A minibinder for Proteoglycan 3-like

The target was Proteoglycan 3-like from Pipridae, possibly a single domain of it.

Target sequence: MTLLVPLGPVSPMAEETEETEEAVGLEVPEEAVGASDTQTLSVPSAPGASTRTYVVVPRCRTFHQAQSFCARRYRGKLASIHSASTNAFLLRLVHRLSNAGLVWIGAVSDPAIPRPYCHWTDRSPWDFSQWLPGHPLPGHHFCTSLCTNNARWRSVKCKRRLPFICEI

Starting binder sequence: MKKLKEMIKKIKEGSPEELKKQYPEVKEVIKEFFEEVLKKNPKNAEEIKKIYKEFMQFLKEVENAPNAKQYVIFYLRMLIFIFD

Here is the predicted structure of the unmutated complex.
């Protein structure tokens, strides 16, 4: 029996890619078999503690499109990062799932004196940052990416198309 | 890494009461692990030190909490994931 390639349209913005979940030793659900463009890690919460679920989406989208994708597909948002531990966790997750050099995270910056004003699009407190030296860039509104080579954040034009991290 | 995995097994197999006696050992295993990570990754030392401080503060916060065992196991697994 010959396997046929799906007849779906070829579109870089609408096409989904599939990835396997690679959560090891954390007693998480089995990863989806076959076609998944997500890698999720749900760690069993201690009673009374919340967990976070993150999804790396390897498809390249503008910042706004990525935010909408997270909301529509997962009822989530672009990830916010509030500790060095979370930043390192997400970096490792991206490295296991993608060769991407930059991924969107859910921060934006606007020009202000003496430095750009930054906020998370999910309105969580701005209580942690890990900028590349010289970032965030002044002078314009920028969106924020995590650079996978150095674990630092950099300003990127919001219309650039990058893979991204949803938080559910 | 080997010592972290062994500590996880020891904690999983033990009781919550035994964990209270094990906190000095848990802290020492984490300290030794971070010393090895720093030695291998000197260019990332500032980030690694921040992660270490966060984990040590976490242990302080949960050491008398109900369900401390589940929290400690979760965080040791998170360290393995981050640095594996």
């Amino acid at each position: 029996m010959t396997l046929l390639v799906p007849l779906g349209p070829v579109s870089p913005m609408a096409e989904e890619t599939e990835e396997t979940e690679e959560a090891v030793g954390l007693e998480v659900p089995e990863e989806a078999v076959g076609a998944s463009d997500t890698q999720t890690l749900s760690v069993p919460s201690a009673p009374g503690a919340s967990t976070r679920t993150y999804v790396v989406v390897p498809r390249c989208r503008t910042f706004h499109q990525a935010q909408s994708f997270c909301a529509r597909r997962y009822r989530g948002k672009l990830a916010s990062i509030h500790s060095a531990s979370t930043n390192a966790f997400l970096l490792r997750l991206v490295h296991r799932l993608s060769n991407a050099g930059l991924v969107w995270i859910g921060a934006v910056s606007d020009p202000a004196i003496p430095r750009p004003y930054c906020h998370w699009t999910d309105r969580s407190p701005w209580d942690f940052s890990q900028w590349l030296p010289g970032h965030p860039l002044p002078g314009h509104h920028f969106c924020t990416s995590l650079c996978t080579n150095n674990a630092r954040w950099r300003s990127v034009k919001c219309k650039r198309r990058l893979p991204f991290i949803c938080e559910i | 890494m080997k010592k972290l995995k062994e500590m996880i097994k020891k904690i999983k197999e033990g009781s919550p009461e035994e964990l209270k006696k094990q906190y000095p050992e848990v802290k020492e295993v984490i300290k030794e692990f971070f010393e090895e990570v720093l030695k291998k990754n000197p260019k990332n030392a500032e980030e690694i030190k921040k992660i270490y401080k966060e984990f040590m503060q976490f242990l302080k916060e949960v050491e008398n909490a109900p369900n401390a065992k589940q929290y400690v196991i979760f965080y040791l697994r998170m360290l393995i994931f981050i640095f594996d």

All structures and binding outcomes described here were computed, and none was measured.

The first round made the mutation Y71W in the binder's fourth helix, where the tyrosine only grazed the target stretch from A46 to A49. The predicted effect was strongly negative. The variant could not be placed on the target with confidence. The larger ring may have been hard to accommodate, although such faint contacts hardly explain so large a loss.

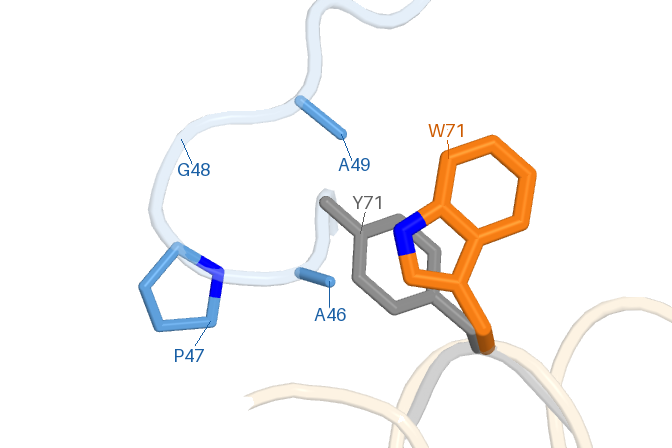
Y71W overlaid on the earlier pose near target A46 to A49, with the old side chain gray, the new one orange and target residues blue. Here and below, any dashes link polar atoms that lie close in one sampled model; the text goes by what most predictions agree on, which may be fewer bonds.

Round two returned to the starting design for R77Y, replacing an arginine in the same helix that formed a salt bridge with target E27. This was predicted to destabilize the complex severely. No reliable pose emerged, perhaps because tyrosine could not reproduce the pairing of arginine's guanidinium group with a carboxylate.

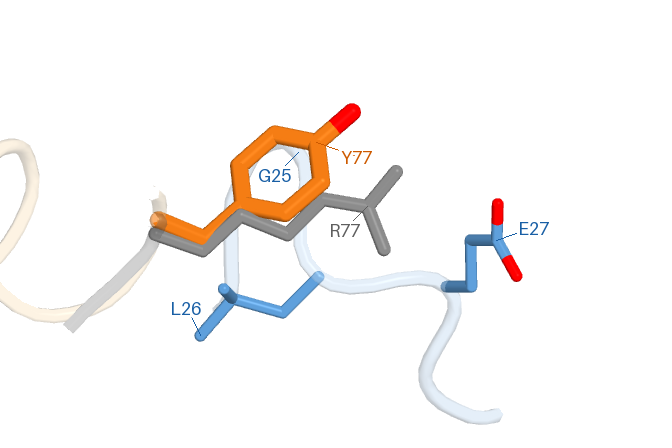
R77Y overlaid on the earlier pose beside target G25, L26 and E27.

Round three combined L38I/R77K. L38, in the binder's second helix, had no consistent target contact, while R77 paired with target E27. The combination was predicted to be very harmful, and its binding mode was uncertain. Lysine kept the positive charge, so arginine's reach and geometry may have mattered, but L38I could equally have disturbed the binder's fold.

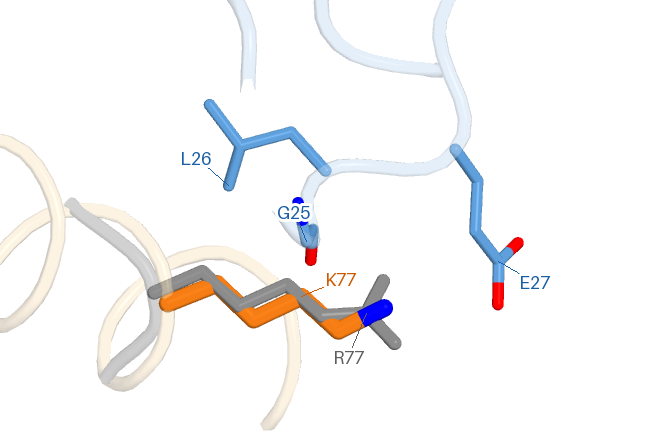
R77K overlaid on the earlier pose near target L26 and E27.

In round four, I82F changed a residue near the end of the fourth helix that rested against target A88 and F89. The predicted effect was sharply negative, with no dependable placement of the binder. Both side chains are hydrophobic, which suggested that this spot on the target helix was selective about shape.

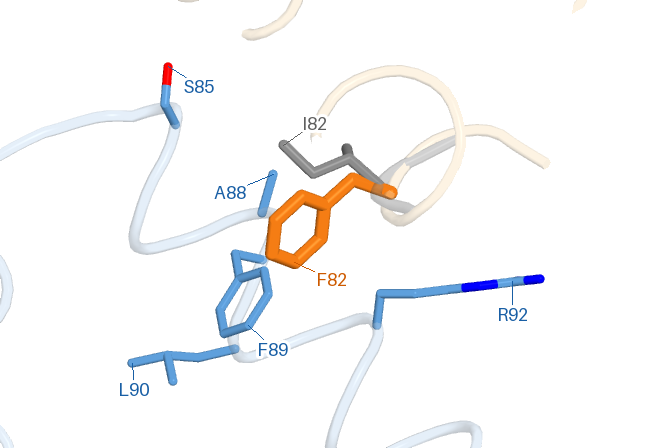
I82F overlaid on the earlier pose among target S85, A88, F89 and R92.

Round five tested its neighbor with F81S. The phenylalanine lay against target L41, F89, R92, L93 and R96, and its backbone hydrogen-bonded to R92. The mutation was predicted to destabilize the complex greatly, leaving the pose unresolved. Serine probably could not cover a patch built from hydrophobic side chains and the aliphatic stems of two arginines.

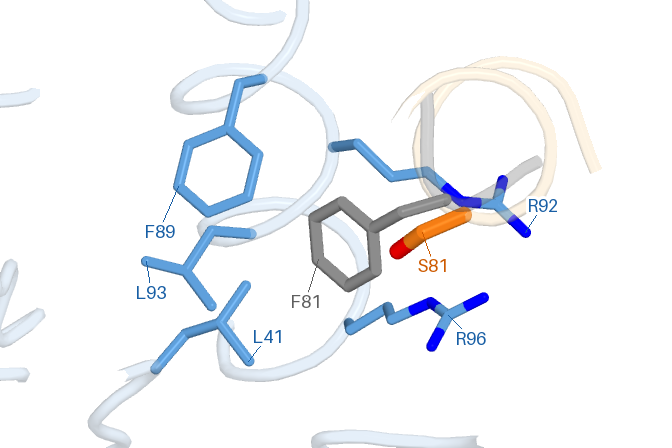
F81S overlaid on the earlier pose among target L41, F89, R92, L93 and R96.

Round six brought E54K to the binder's third helix. The glutamate sat against target S83 and A84, hydrogen-bonding to the backbone of A84 and S85 and also to the S85 side chain. Reversing its charge was predicted to be highly harmful, and no trustworthy complex resulted. Those target residues begin a helix, where exposed backbone NH groups favor an acceptor. Glutamate likely capped them, which lysine cannot do.

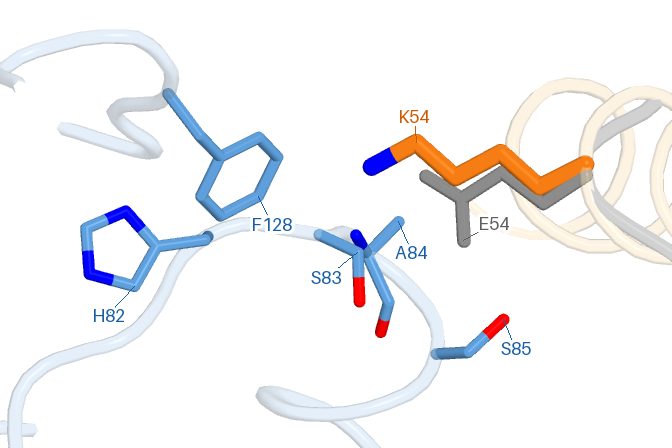
E54K overlaid on the earlier pose at target S83, A84 and S85.

Round seven paired R77G/I82L, altering the binder's partner for target E27 and its contact with target A88 and F89. The predicted effect was again strongly negative, without a credible pose. Glycine removes the salt bridge and tends to loosen helices, while leucine branches differently from isoleucine. Either could have been responsible.

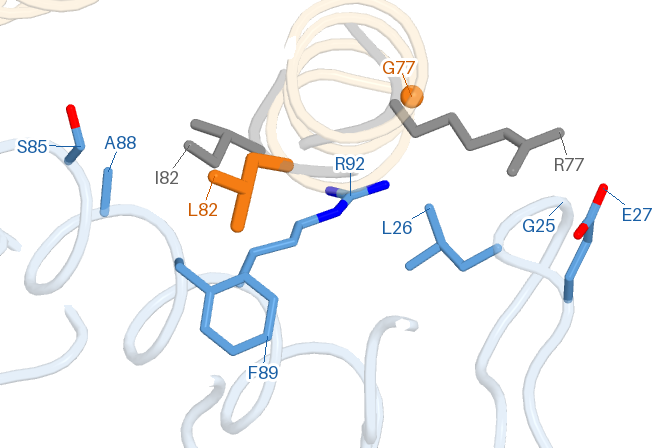
R77G/I82L overlaid on the earlier pose near target E27, A88 and F89.

In round eight, Q70K replaced a fourth-helix glutamine that had no regular contact with the target. It was predicted to stabilize the complex substantially, and the variant became the working design. The lysine made no lasting contact either, but the binder shifted and its F58 came to rest on target P47. The benefit seemed indirect, and the contacts did not reveal its cause.

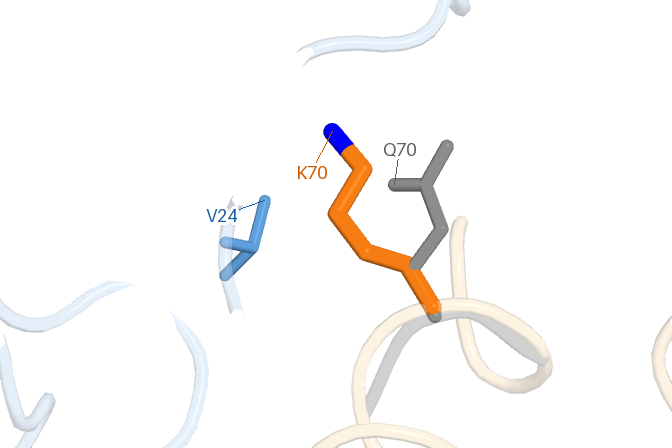
Q70K near target V24, with the old binder overlaid on the new pose.

Round nine added E47M/A65L. E47, in the third helix, formed a salt bridge with target R152, whereas A65 lay in a loop with no persistent target contact. The predicted effect was positive, and both mutations were carried forward. M47 lay against target Q130, A151 and R152, L65 made no consistent contact, and binder F74 left target L26 as the pose moved. Broader nonpolar packing may have outweighed the lost salt bridge, though the two mutations were not tested separately.

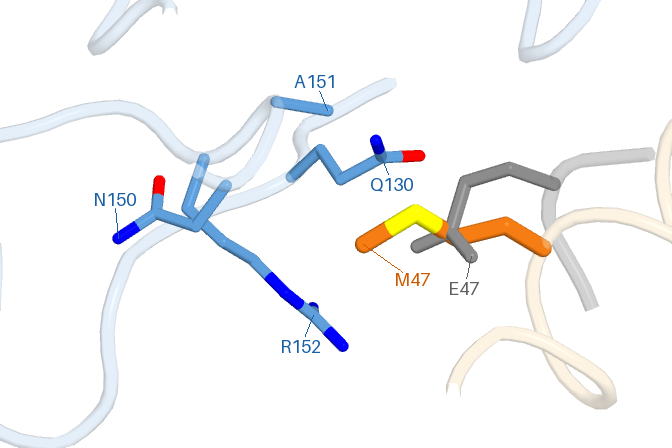
E47M beside target Q130, N150, A151 and R152.

Round ten tried E54R/F74L. E54 still held its hydrogen bonds to target A84 and S85, and F74, in the fourth helix, now lacked a stable target contact. The pair was predicted to be very harmful and was dropped. No convincing pose was found. Arginine, like lysine, cannot accept the capping hydrogen bonds, making it the likelier cause, although F74L may have contributed.

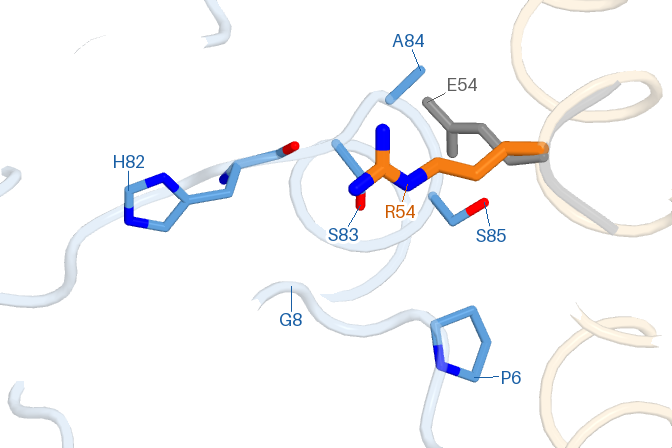
E54R overlaid on the earlier pose near target S83, A84 and S85.

Round eleven introduced M47W, where the methionine touched target Q130, A151 and R152. This was predicted to be helpful and joined the working design. In a shifted pose, the tryptophan lay on Q130 and A151 and no longer on R152. Its broad, rigid ring may have covered that surface more effectively than a flexible chain.

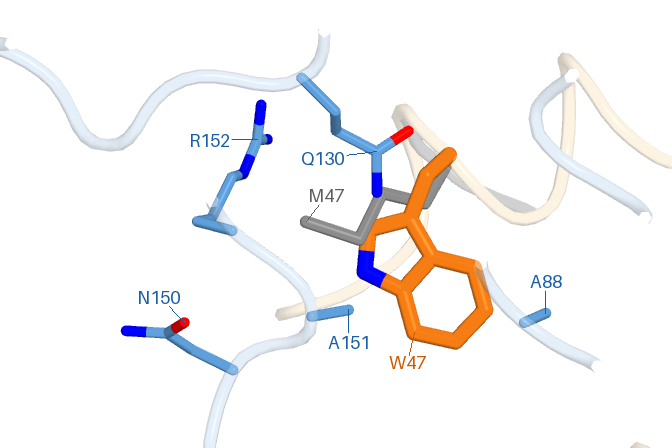
M47W near target Q130, A151 and R152, with the old binder overlaid on the new pose.

Round twelve made K12E/F74A. K12, in the binder's first helix, had no sustained target contact, and F74 by now rested on target P44. Together they were predicted to stabilize the complex, and both were kept. E12 made no regular contact, while A74 still touched P44. The binder resettled, gaining contacts from its M78 to target P44, its F81 to target L41 and its I82 to target S85. A smaller residue at 74 may have let the helix seat more closely, but the charge change at 12 could also have helped.

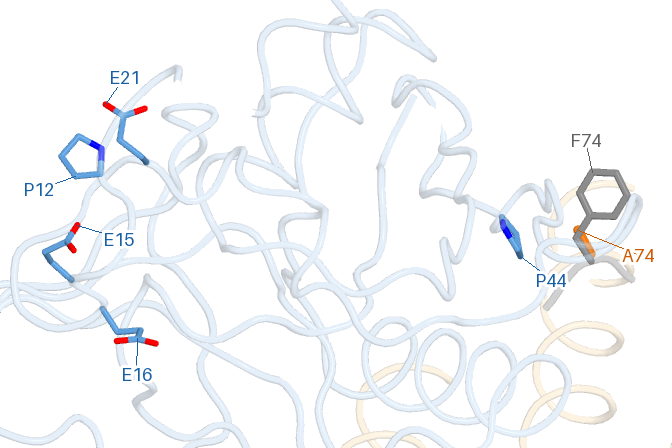
F74A with target P44 and nearby P12, E15, E16 and E21.

In round thirteen, E54I replaced the glutamate hydrogen-bonded to target A84 and S85. The predicted effect was strongly negative, and the binder lost any well-defined placement. Since an uncharged residue fared as poorly as the positive ones, the common problem was probably loss of the hydrogen-bond acceptor.

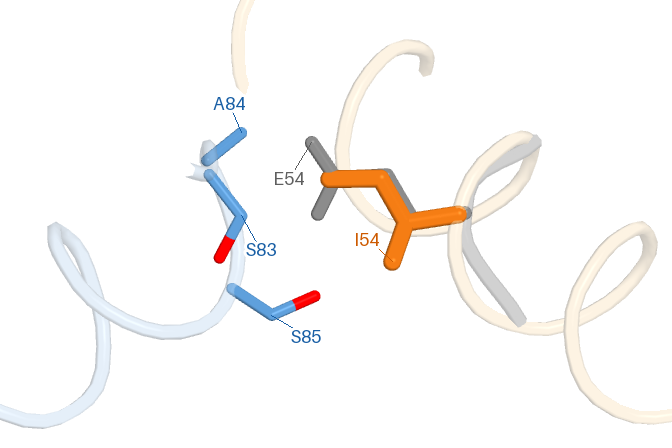
E54I overlaid on the earlier pose at target S83, A84 and S85.

Round fourteen tested M78Q, at a fourth-helix methionine lying on target P44. It was predicted to be harmful, so methionine stayed. Glutamine only brushed target V43, P44, S85 and F89. Binder F58 gained contacts with target A46 and P47, but binder Y75 lost its hydrogen bond to target S85. A polar amide likely suited these largely nonpolar surroundings less well.

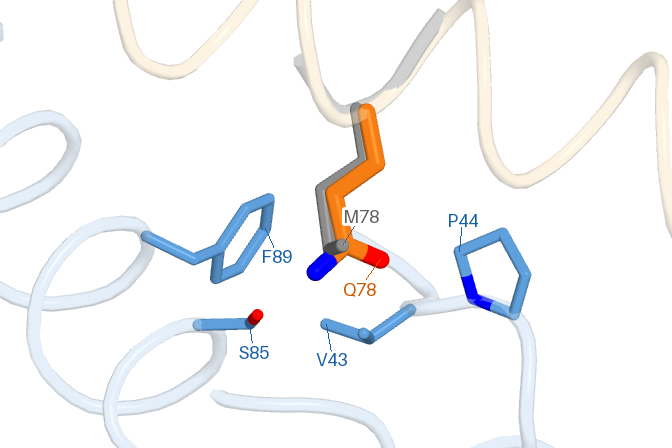
M78Q among target V43, P44, S85 and F89.

Round fifteen made E46D, shortening a third-helix glutamate that formed a salt bridge with target R152. The change was predicted to be harmless but brought no clear gain, and it was not adopted. Aspartate kept the salt bridge, suggesting that the flexible arginine could accommodate either length.

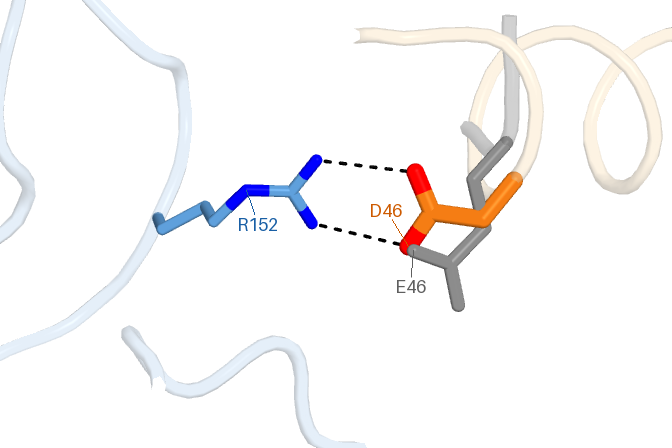
E46D beside target R152.

Round sixteen combined F58Q/F81H. F58, in the third helix, lightly touched target S45, while F81 occupied the patch formed by target L41, F89, R92, L93 and R96. The pair was predicted to destabilize the complex markedly and was discarded. Q58 still skimmed S45. H81 hydrogen-bonded to the F89 backbone but lay against only F89 and R92, and in the altered pose binder Y75 lost its bond to target S85. Reduced hydrophobic coverage would agree with the F81S result, though F58Q may have shared the blame.

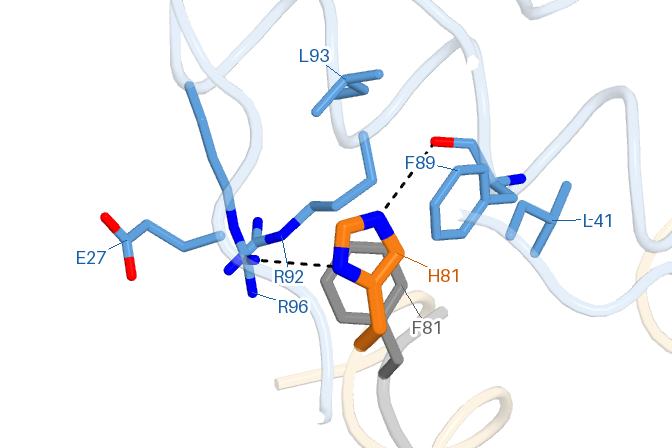
F81H among target L41, F89, R92, L93 and R96.

Round seventeen tried A74W/M78N, changing two binder residues that both rested on target P44. The predicted effect was strongly negative, and the working design was retained. W74 touched target P44 and T51, while N78 contacted target V43. As the pose moved, binder F58 reached target P47 and binder Y71 hydrogen-bonded to the backbone of target G48, but binder I82 left target S85. Bulk at 74, polarity at 78, or both may have unseated the helix despite the new contacts.

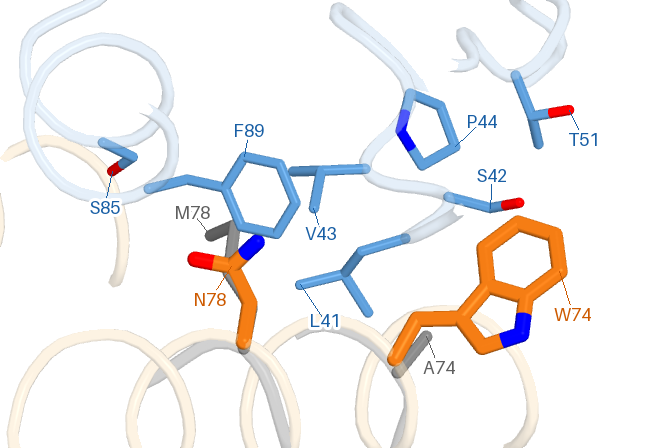
A74W/M78N near target V43, P44, T51, S85 and F89.

The best design was therefore the one from round twelve, carrying K12E/E47W/A65L/Q70K/F74A. It had a confidently modelled interface and was predicted to bind far better than the starting design.

Final binder sequence: MKKLKEMIKKIEEGSPEELKKQYPEVKEVIKEFFEEVLKKNPKNAEWIKKIYKEFMQFLKEVENLPNAKKYVIAYLRMLIFIFD

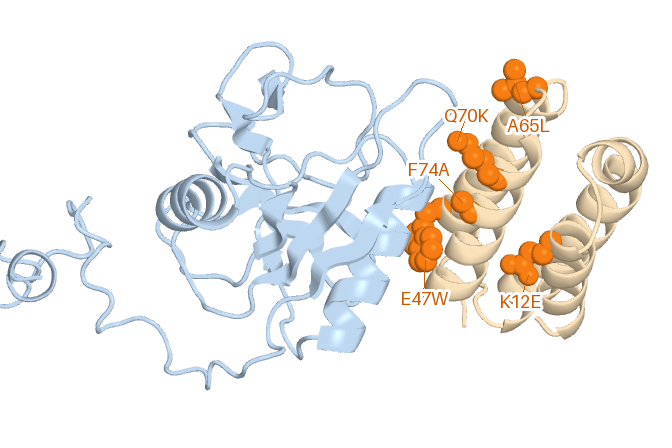
The final complex, with the target pale blue, the binder pale orange and side chains that differ from the start as orange spheres.

For this target, the predictions favored two anchors in the binder: glutamate at 54 to cap the target helix at A84 and S85, and phenylalanine at 81 to fill the patch around target F89 and L93. They also favored isoleucine at 82 against target A88 and F89, methionine at 78 on target P44, tryptophan at 47 over target Q130 and A151, and, less certainly, a small residue at 74. Either acidic residue at 46 could pair with target R152. In the final model, binder K50 and I51 lay on target A84, binder Y75 bonded to target S85, and binder V62, L65 and Y71 gathered on target P47. Lysine at 70 was favored without a direct contact.

The predictions argued against positive or hydrophobic residues at 54, polar ones at 78 and 81, and larger rings at 71 and 82. Every variant that replaced R77 in the starting design also fared poorly, although its salt bridge was absent from the final interface.